The starting design is a nanobody (VHH) directed at a glutathione transferase from rosids.

Target sequence: MPMPNENPTSNTVVFTCFENCPQESRAIARYYATKYADRGANLLGTTLEERAIVDQWLEVEAHNFNELVYNLVLQLVIFPRMGQPGDLKLVHNCEQKLEKVFDIYEKRLSKTKYLAGDYFTLADLSHLPAIRYLVNDAGLGHLVTDREKVNAWWEDISSRPAWKKLMKLAGY

Starting nanobody sequence: QVQLVESGGGLVQPGGRLRLSCAASGFTGEPKLMQWYRQSPGTERELVAAILSIGDGTDYGDSVKGRFTISRDNAKTTVYLEMNSLKPEDTATYYCSAIGGNRRYWGRGTQVTVSS

Predicted structure:
């Protein structure tokens, strides 16, 4: 299900979707993953242990990954377009921290095909909006492409027809 | 082919000044962000100064704020670092870096040595 269409201007919609998409997108994605479990891959995990691993990686995304990307997009994209000064030390610090997060992902993805295991789950899906902003808007795609396993993972999850359809509906 | 070429390094006494230059070529558009980093042996690279392409927004590392100034020429092909009131702890290899086309580029570096 695509995010709500509230686009009076493209810049305002991108900012609003980014601020709201990580939290609302996870709740909406969890709803649809549950609703359509019998019609596709189980995005939430099958056993209690698998579900716990998926939930763990969702918390990593929400608390360790998303905040860094949010700050980078704000400082590199939103504030400059509004004519406001950015905090380029914050950009440096967030980029350094994000490099470390992606190093952890690289190590994990060298052992499993996806973050929570060997199948695509909500843990992977939850990263799609943030990495898209990082690559397409912030100009920081090297953080992904410099890491072989992270880059292969990104290409895999971002090539999925459901995501591409959502991006097309959002005007991308 | 993207290239970043630093120049202007050298030996200077404490309290002295230097001006570093970074000539950028081969970009298909303006780099989004250009930065100066420095590194001493046995340490991690640290941010010295940064300049955005939009609005000439600038920022500095805490240890150099007030002493160093980053700027750029009108053609936006060269970025400068004016270094004043130099201290022995400013001794390092200084690297130019730029982000453009979803890539980060590095120059080869120029040595700055501050000693009596």
């Amino acid at each position: 299900m695509p995010m709500p269409n509230e686009n009076p201007t493209s810049n305002t919609v991108v900012f609003t979707c980014f601020e709201n998409c990580p939290q609302e997108s996870r709740a909406i994605a969890r709803y649809y993953a549950t609703k359509y479990a019998d019609r596709g891959a189980n995005l939430l995990g099958t056993t209690l242990e698998e579900r716990a691993i998926v939930d763990q990686w969702l918390e990593v995304e929400a608390h360790n990954f998303n905040e860094l990307v949010y700050n980078l997009v704000l400082q590199l994209v939103i504030f400059p377009r509004m004519g406001q000064p950015g905090d380029l030390k914050l950009v440096h610090n967030c980029e350094q921290k994000l490099e470390k997060v992606f190093d952890i992902y690289e190590k994990r993805l060298s052992k499993t095909k996806y973050l929570a295991g060997d199948y695509f789950t909500l843990a992977d899906l939850s990263h799609l909006p943030a990495i898209r902003y990082l690559v397409n808007d912030a100009g920081l795609g090297h953080l992904v492409t410099d890491r072989e396993k992270v880059n292969a993972w990104w290409e895999d999850i971002s090539s999925r027809p459901a995501w591409k359809k959502l991006m097309k509906l959002a005007g991308y | 082919q993207v290239q970043l070429v630093e120049s202007g390094g050298g030996l200077v006494q404490p309290g002295g000044r230097l001006r570093l230059s970074c000539a950028a070529s081969g970009f298909t558009g303006e780099p989004k962000l250009m930065q100066w980093y420095r590194q001493s042996p046995g340490t991690e690279r640290e941010l010295v100064a940064a300049i955005l392409s939009i609005g000439d927004g600038t920022d500095y590392g805490d240890s150099v704020k007030g002493r160093f100034t980053i700027s750029r020429d009108n053609a936006k092909t060269t970025v400068y670092l004016e270094m004043n009131s130099l201290k022995p702890e400013d001794t390092a290899t200084y690297y130019c870096s730029a982000i453009g086309g979803n890539r980060r580029y590095w120059g080869r570096g120029t040595q700055v040595t501050v000693s009596s």

Residues are numbered sequentially along each chain, not by an antibody scheme. All structures and binding changes described here are computational predictions, not experimental observations.

In CDR2, the nanobody's A50, L52 and I54 cover a hydrophobic patch formed by target P80 and L88, while D59 hydrogen-bonds to the backbone of target L88 and K89. Framework residues Y37 and L47 rest against target H92, and D62 forms a salt bridge with target K89. In CDR3, N102 engages the target backbone from V135 to H142, and R104 pairs with target E95. K32 in CDR1 lies against target A138.

Each round mutates the nanobody and compares the result with the reference, the best design up to that point.

## Round 1: I51L, L52T, I99D

L52 packs against target P80 and L88. I51 only grazes target L88, and I99 brushes target E95, G139, L140 and H142. The triple mutant comes out far behind in the prediction, with no reliable binding pose. Threonine may cover the hydrophobic patch poorly, and aspartate may be repelled by E95, but the individual effects cannot be separated.

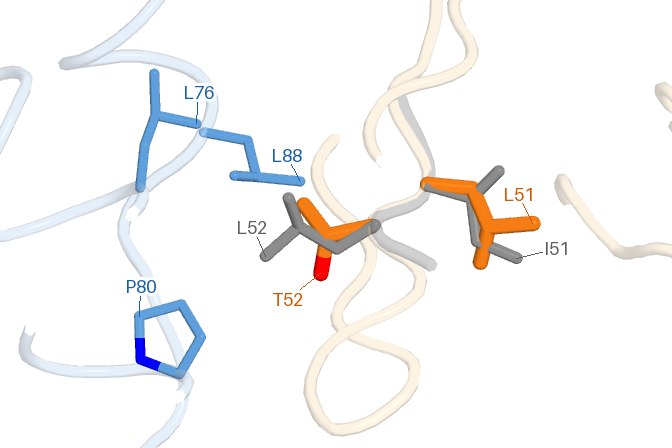
L52T and I51L overlaid on the reference pose near target L76, P80 and L88, with old side chains in gray, new ones in orange and target residues in blue. Each close-up shows one of several predicted models, with close polar atoms joined by dashes; the text goes by what most predictions agree on, which may be fewer bonds.

## Round 2: G57S

G57, in CDR2, makes only glancing contact with target L88. The predicted effect of adding a serine side chain is strongly negative, and the complex can no longer be modelled with confidence. So slight an original contact does not explain a loss of this size.

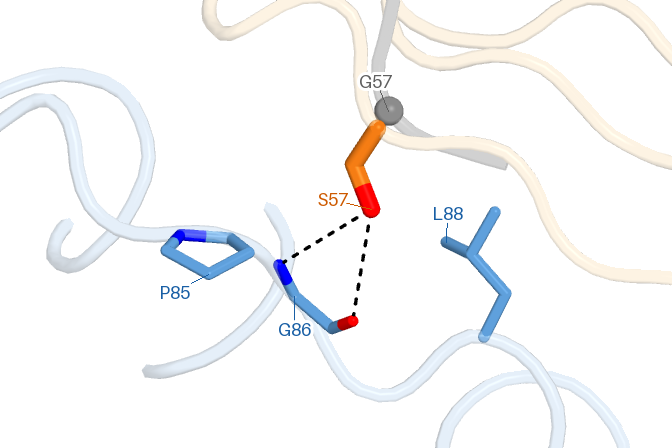
G57S beside target P85, G86 and L88.

## Round 3: R103K

R103, in CDR3, lightly touches target H142 and D146. Although lysine keeps the positive charge, the mutation is expected to reduce affinity greatly, and no dependable pose emerges. The contacts offer little explanation; arginine might help to shape the loop.

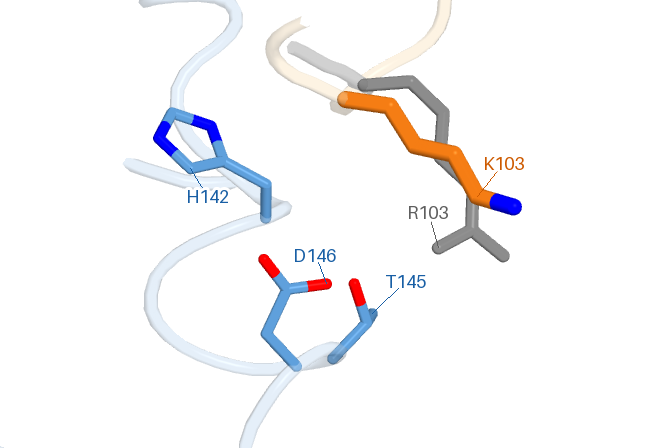
R103K with target H142, T145 and D146.

## Round 4: N102Q

N102 hydrogen-bonds to the backbone of target V135, L140 and G141 and nestles against V135, G139 and G141. Its own backbone bonds to that of target H142. With glutamine, the design falls far behind in the prediction and its placement becomes uncertain. The amide is retained, but an extra methylene probably carries it past the backbone groups that asparagine reaches.

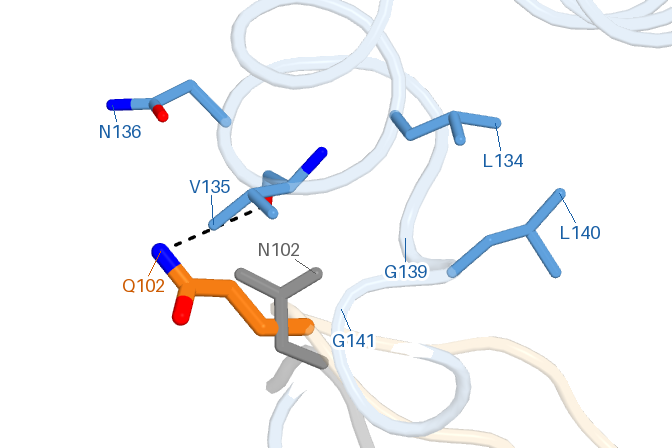
N102Q among target L134, V135, N136, G139, L140 and G141.

## Round 5: T58N, I99Q, R104K

T58 and I99 make marginal contacts, with target L88 and the L140 region respectively. R104 forms the salt bridge with target E95 and lies against target H142. Together the mutations have a large negative predicted effect and leave no trustworthy pose. Lysine may be unable to replace the longer reach and flat guanidinium group of arginine, though either accompanying mutation could also be responsible.

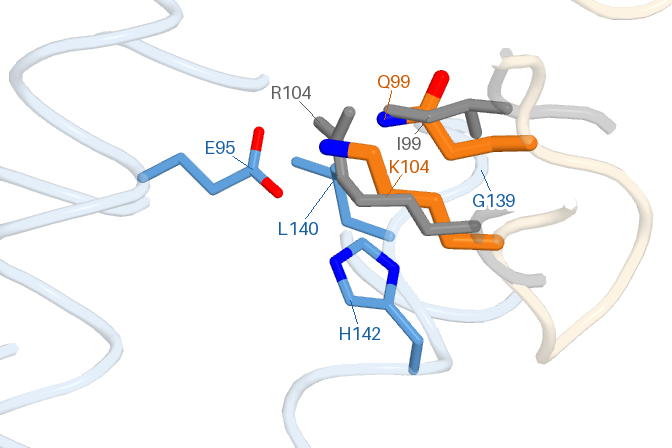
I99Q and R104K near target E95, G139, L140 and H142.

## Round 6: R104F

Here R104, the partner of target E95 and H142, is changed alone. Phenylalanine is expected to reduce affinity sharply, and the nanobody is not confidently docked. An aromatic ring could in principle stack on histidine, but it cannot pair with glutamate, so loss of the salt bridge is a likely cause.

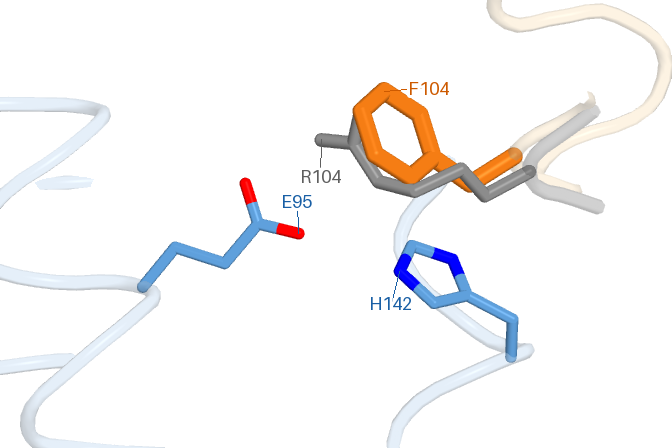
R104F overlaid on the reference pose, with target E95 and H142.

## Round 7: R103S

A small polar residue replaces R103, which skims target H142 and D146. The prediction puts this variant far behind, without a credible pose. Since serine and lysine both fare badly, some property of arginine beyond its charge may matter, although the contacts do not reveal which.

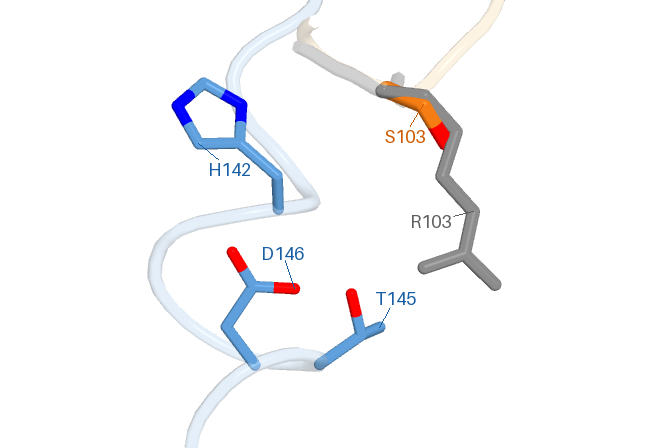
R103S overlaid on the reference pose, with target H142, T145 and D146.

## Round 8: L52I, G57H, D59E

All of these positions face target L88. L52 packs on it and on target P80, G57 grazes it, and D59 bonds to the L88 and K89 backbone despite lying near the like-charged target D87. The predicted effect is heavily negative, with the binding mode unresolved. Altered branching at 52, added bulk at 57 or a longer acid at 59 could each disturb the fit.

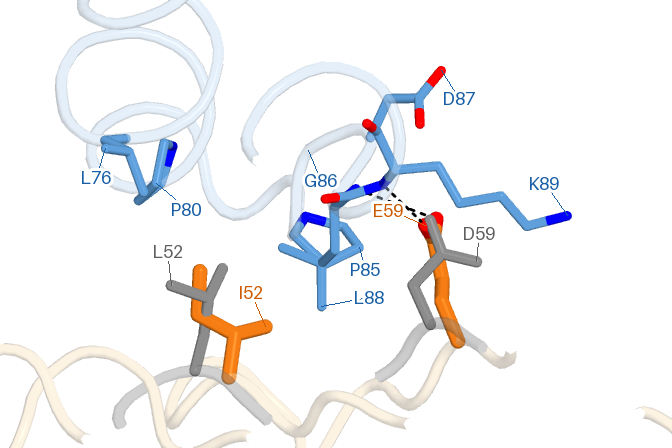
D59E and L52I with target L76, P80, P85, G86, D87, L88 and K89.

## Round 9: I54F, G57V, R103D

I54 rests on target P80, whereas G57 only brushes target L88 and R103 sits at the edge of target H142 and D146. This combination is expected to reduce affinity substantially and yields no convincing pose. Larger side chains may crowd CDR2, and aspartate could repel D146. The earlier substitutions of R103 suggest that losing this arginine might be enough.

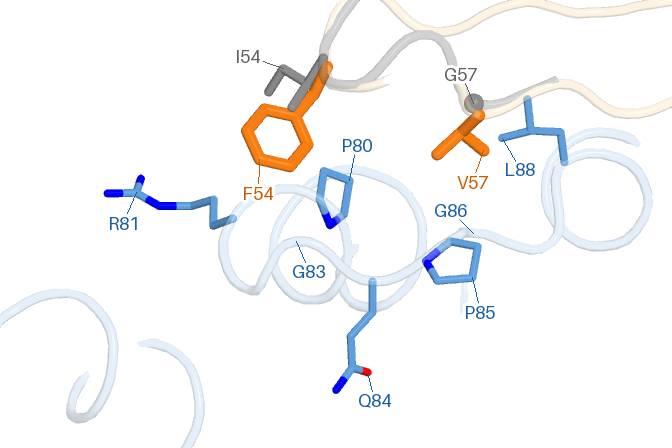
I54F and G57V overlaid on the reference pose, with target P80, R81, G83, Q84, P85, G86 and L88.

## Round 10: L52T, R103Y, R104I

These mutations replace L52 on the target's P80 and L88 patch, the peripheral R103, and R104 at target E95. The variant comes out well behind in the prediction, and its orientation is uncertain. It plausibly gives up both hydrophobic packing and a salt bridge, in unknown proportions.

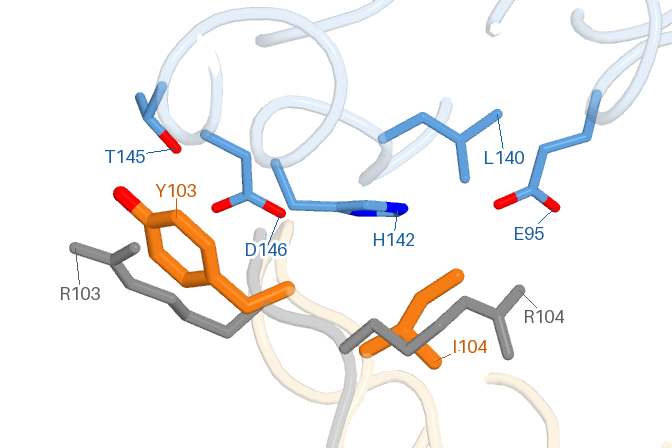
R104I and R103Y overlaid on the reference pose, with target E95, L140, H142, T145 and D146.

## Round 11: I51N, R103Q, R104G

I51 and R103 have little direct contact with the target, while R104 engages target E95 and H142. A large negative effect is predicted, and no reliable complex results. Glycine leaves nothing to pair with E95. Position 51 usually points into the nanobody core, so asparagine there might also unsettle CDR2.

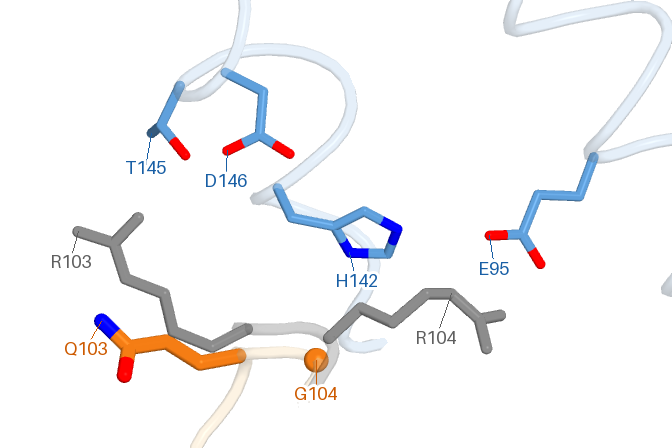
R104G and R103Q overlaid on the reference pose, with target E95, H142, T145 and D146.

## Round 12: G101N

G101 precedes N102 in CDR3 and has no persistent contact with the target. The mutant comes out ahead in the prediction and becomes the reference. N101 makes no lasting contact either, but nearby I99 now packs against target L140. The benefit therefore appears indirect: replacing a flexible glycine may favor a loop conformation that brings I99 closer.

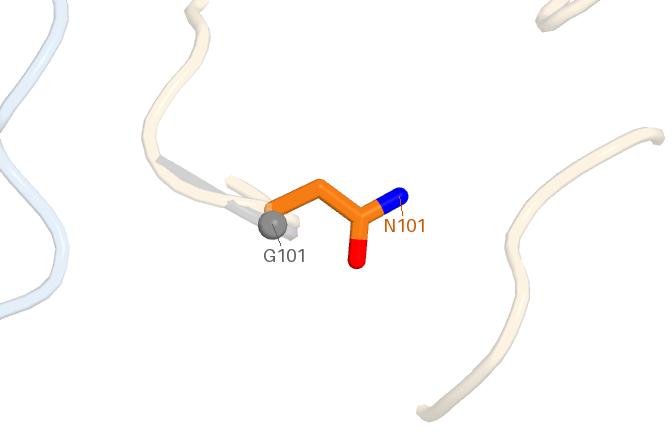
G101N, with no target residue close enough to be drawn.

## Round 13: T58I

T58 lies at the margin of target L88. On the G101N background, the predicted effect of isoleucine is essentially neutral, and the reference is unchanged. I58 touches L88 just as lightly, which suggests that its added hydrophobic surface goes unused.

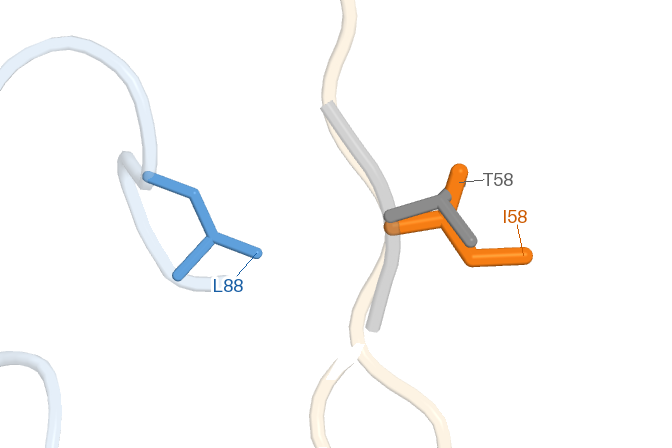
T58I beside target L88.

## Round 14: G57S, T58I, G100D

G57 and T58 both skim target L88, and G100 in CDR3 has no consistent target contact. The combination is expected to enhance affinity, and the new reference carries all of these mutations along with G101N.

S57 hydrogen-bonds to the backbone of target G86 and packs on L88, while L52 extends its packing to target L76. I58 remains marginal, and D100 finds no steady partner. The serine contacts are a plausible contribution, but no variant isolates them on this background. G57S alone was strongly unfavorable in round 2, so its effect seems to depend on the accompanying mutations, perhaps through a better settled CDR3.

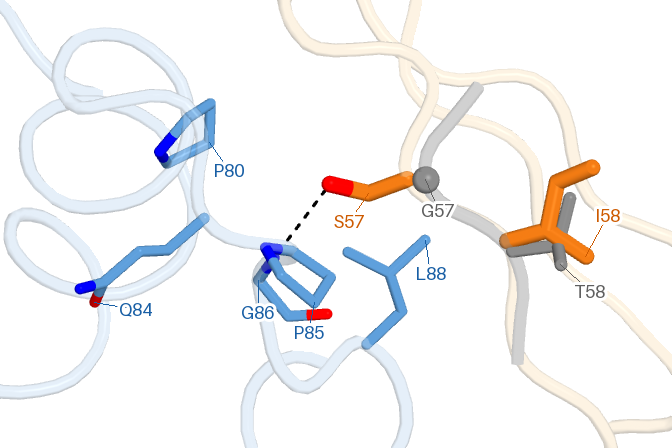
G57S and T58I with target P80, Q84, P85, G86 and L88.

## Round 15: S57F, I99N, R103H

In the reference, S57 bonds to target G86 and packs on L88, I99 packs on target L140, and R103 grazes target H142. The new variant drops far behind in the prediction and lacks a well-defined pose. Phenylalanine has no hydroxyl to offer G86, and asparagine is a poor match for leucine. The loss of R103 may also contribute.

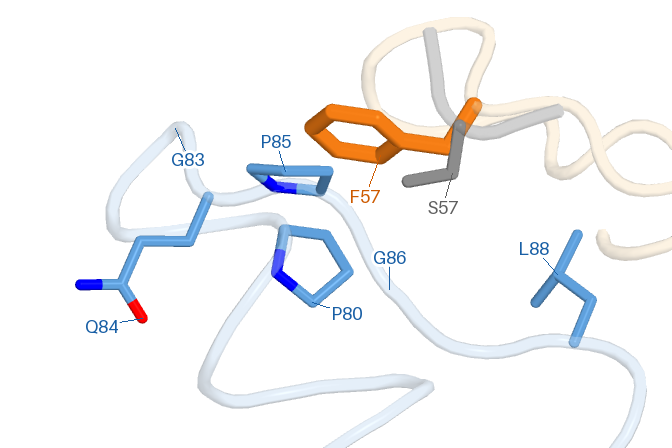
S57F with target P80, G83, Q84, P85, G86 and L88.

## Round 16: I99R, N102R, R104N

These mutations replace the main CDR3 contacts: I99 on target L140, N102 on the target backbone around G141, and R104 on target E95. They are expected to reduce affinity severely, and no pose is assigned with confidence. Arginine is probably too long for the site N102 occupies, and asparagine at 104 cannot form a salt bridge, though neither effect is isolated.

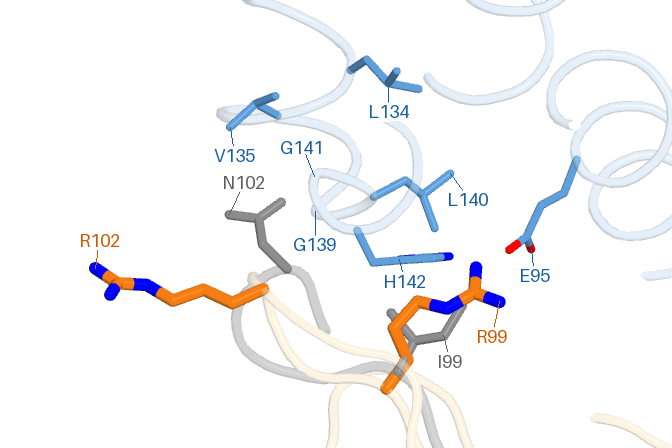
N102R and I99R overlaid on the reference pose, with target E95, L134, V135, G139, L140, G141 and H142.

## The final design and the target's preferences

The best design is that of round 14, carrying G57S, T58I, G100D and G101N. It comes out far ahead of the start in the prediction, with a confidently modelled interface.

Final nanobody sequence: QVQLVESGGGLVQPGGRLRLSCAASGFTGEPKLMQWYRQSPGTERELVAAILSIGDSIDYGDSVKGRFTISRDNAKTTVYLEMNSLKPEDTATYYCSAIDNNRRYWGRGTQVTVSS

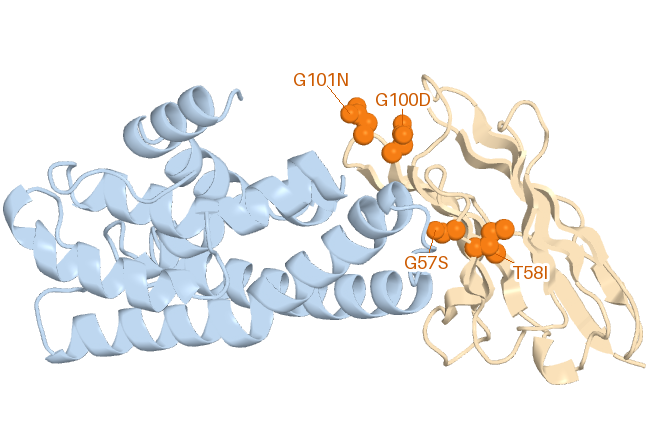
The final complex, with the target in pale blue, the nanobody in pale orange and side chains that differ from the start as orange spheres.

The predictions favor aliphatic side chains over target L76, P80 and L88, supplied by the nanobody's A50, L52 and I54. Short polar residues border this patch: D59 bonds to the backbone of target L88 and K89 and, in the final background, S57 to that of G86. Framework Y37 and L47 cover target H92, and D62 pairs with target K89, although these framework positions were never varied.

In CDR3, the predictions favor hydrophobic I99 against target L140, the short amide of N102 against the target backbone, and R104 opposite target E95. R103 is also best retained, despite its slight contact. Positions 100 and 101 accept polar residues and may offer a way to tune the loop without touching the target.

The changes most clearly disfavored are lengthening N102, replacing R103 and removing the charge of R104. Bulky residues at 57, polar residues at 52 or 99 and a longer acid at 59 also warrant caution, although they appear only in combinations. Even conservative substitutions can carry a large predicted cost at this interface.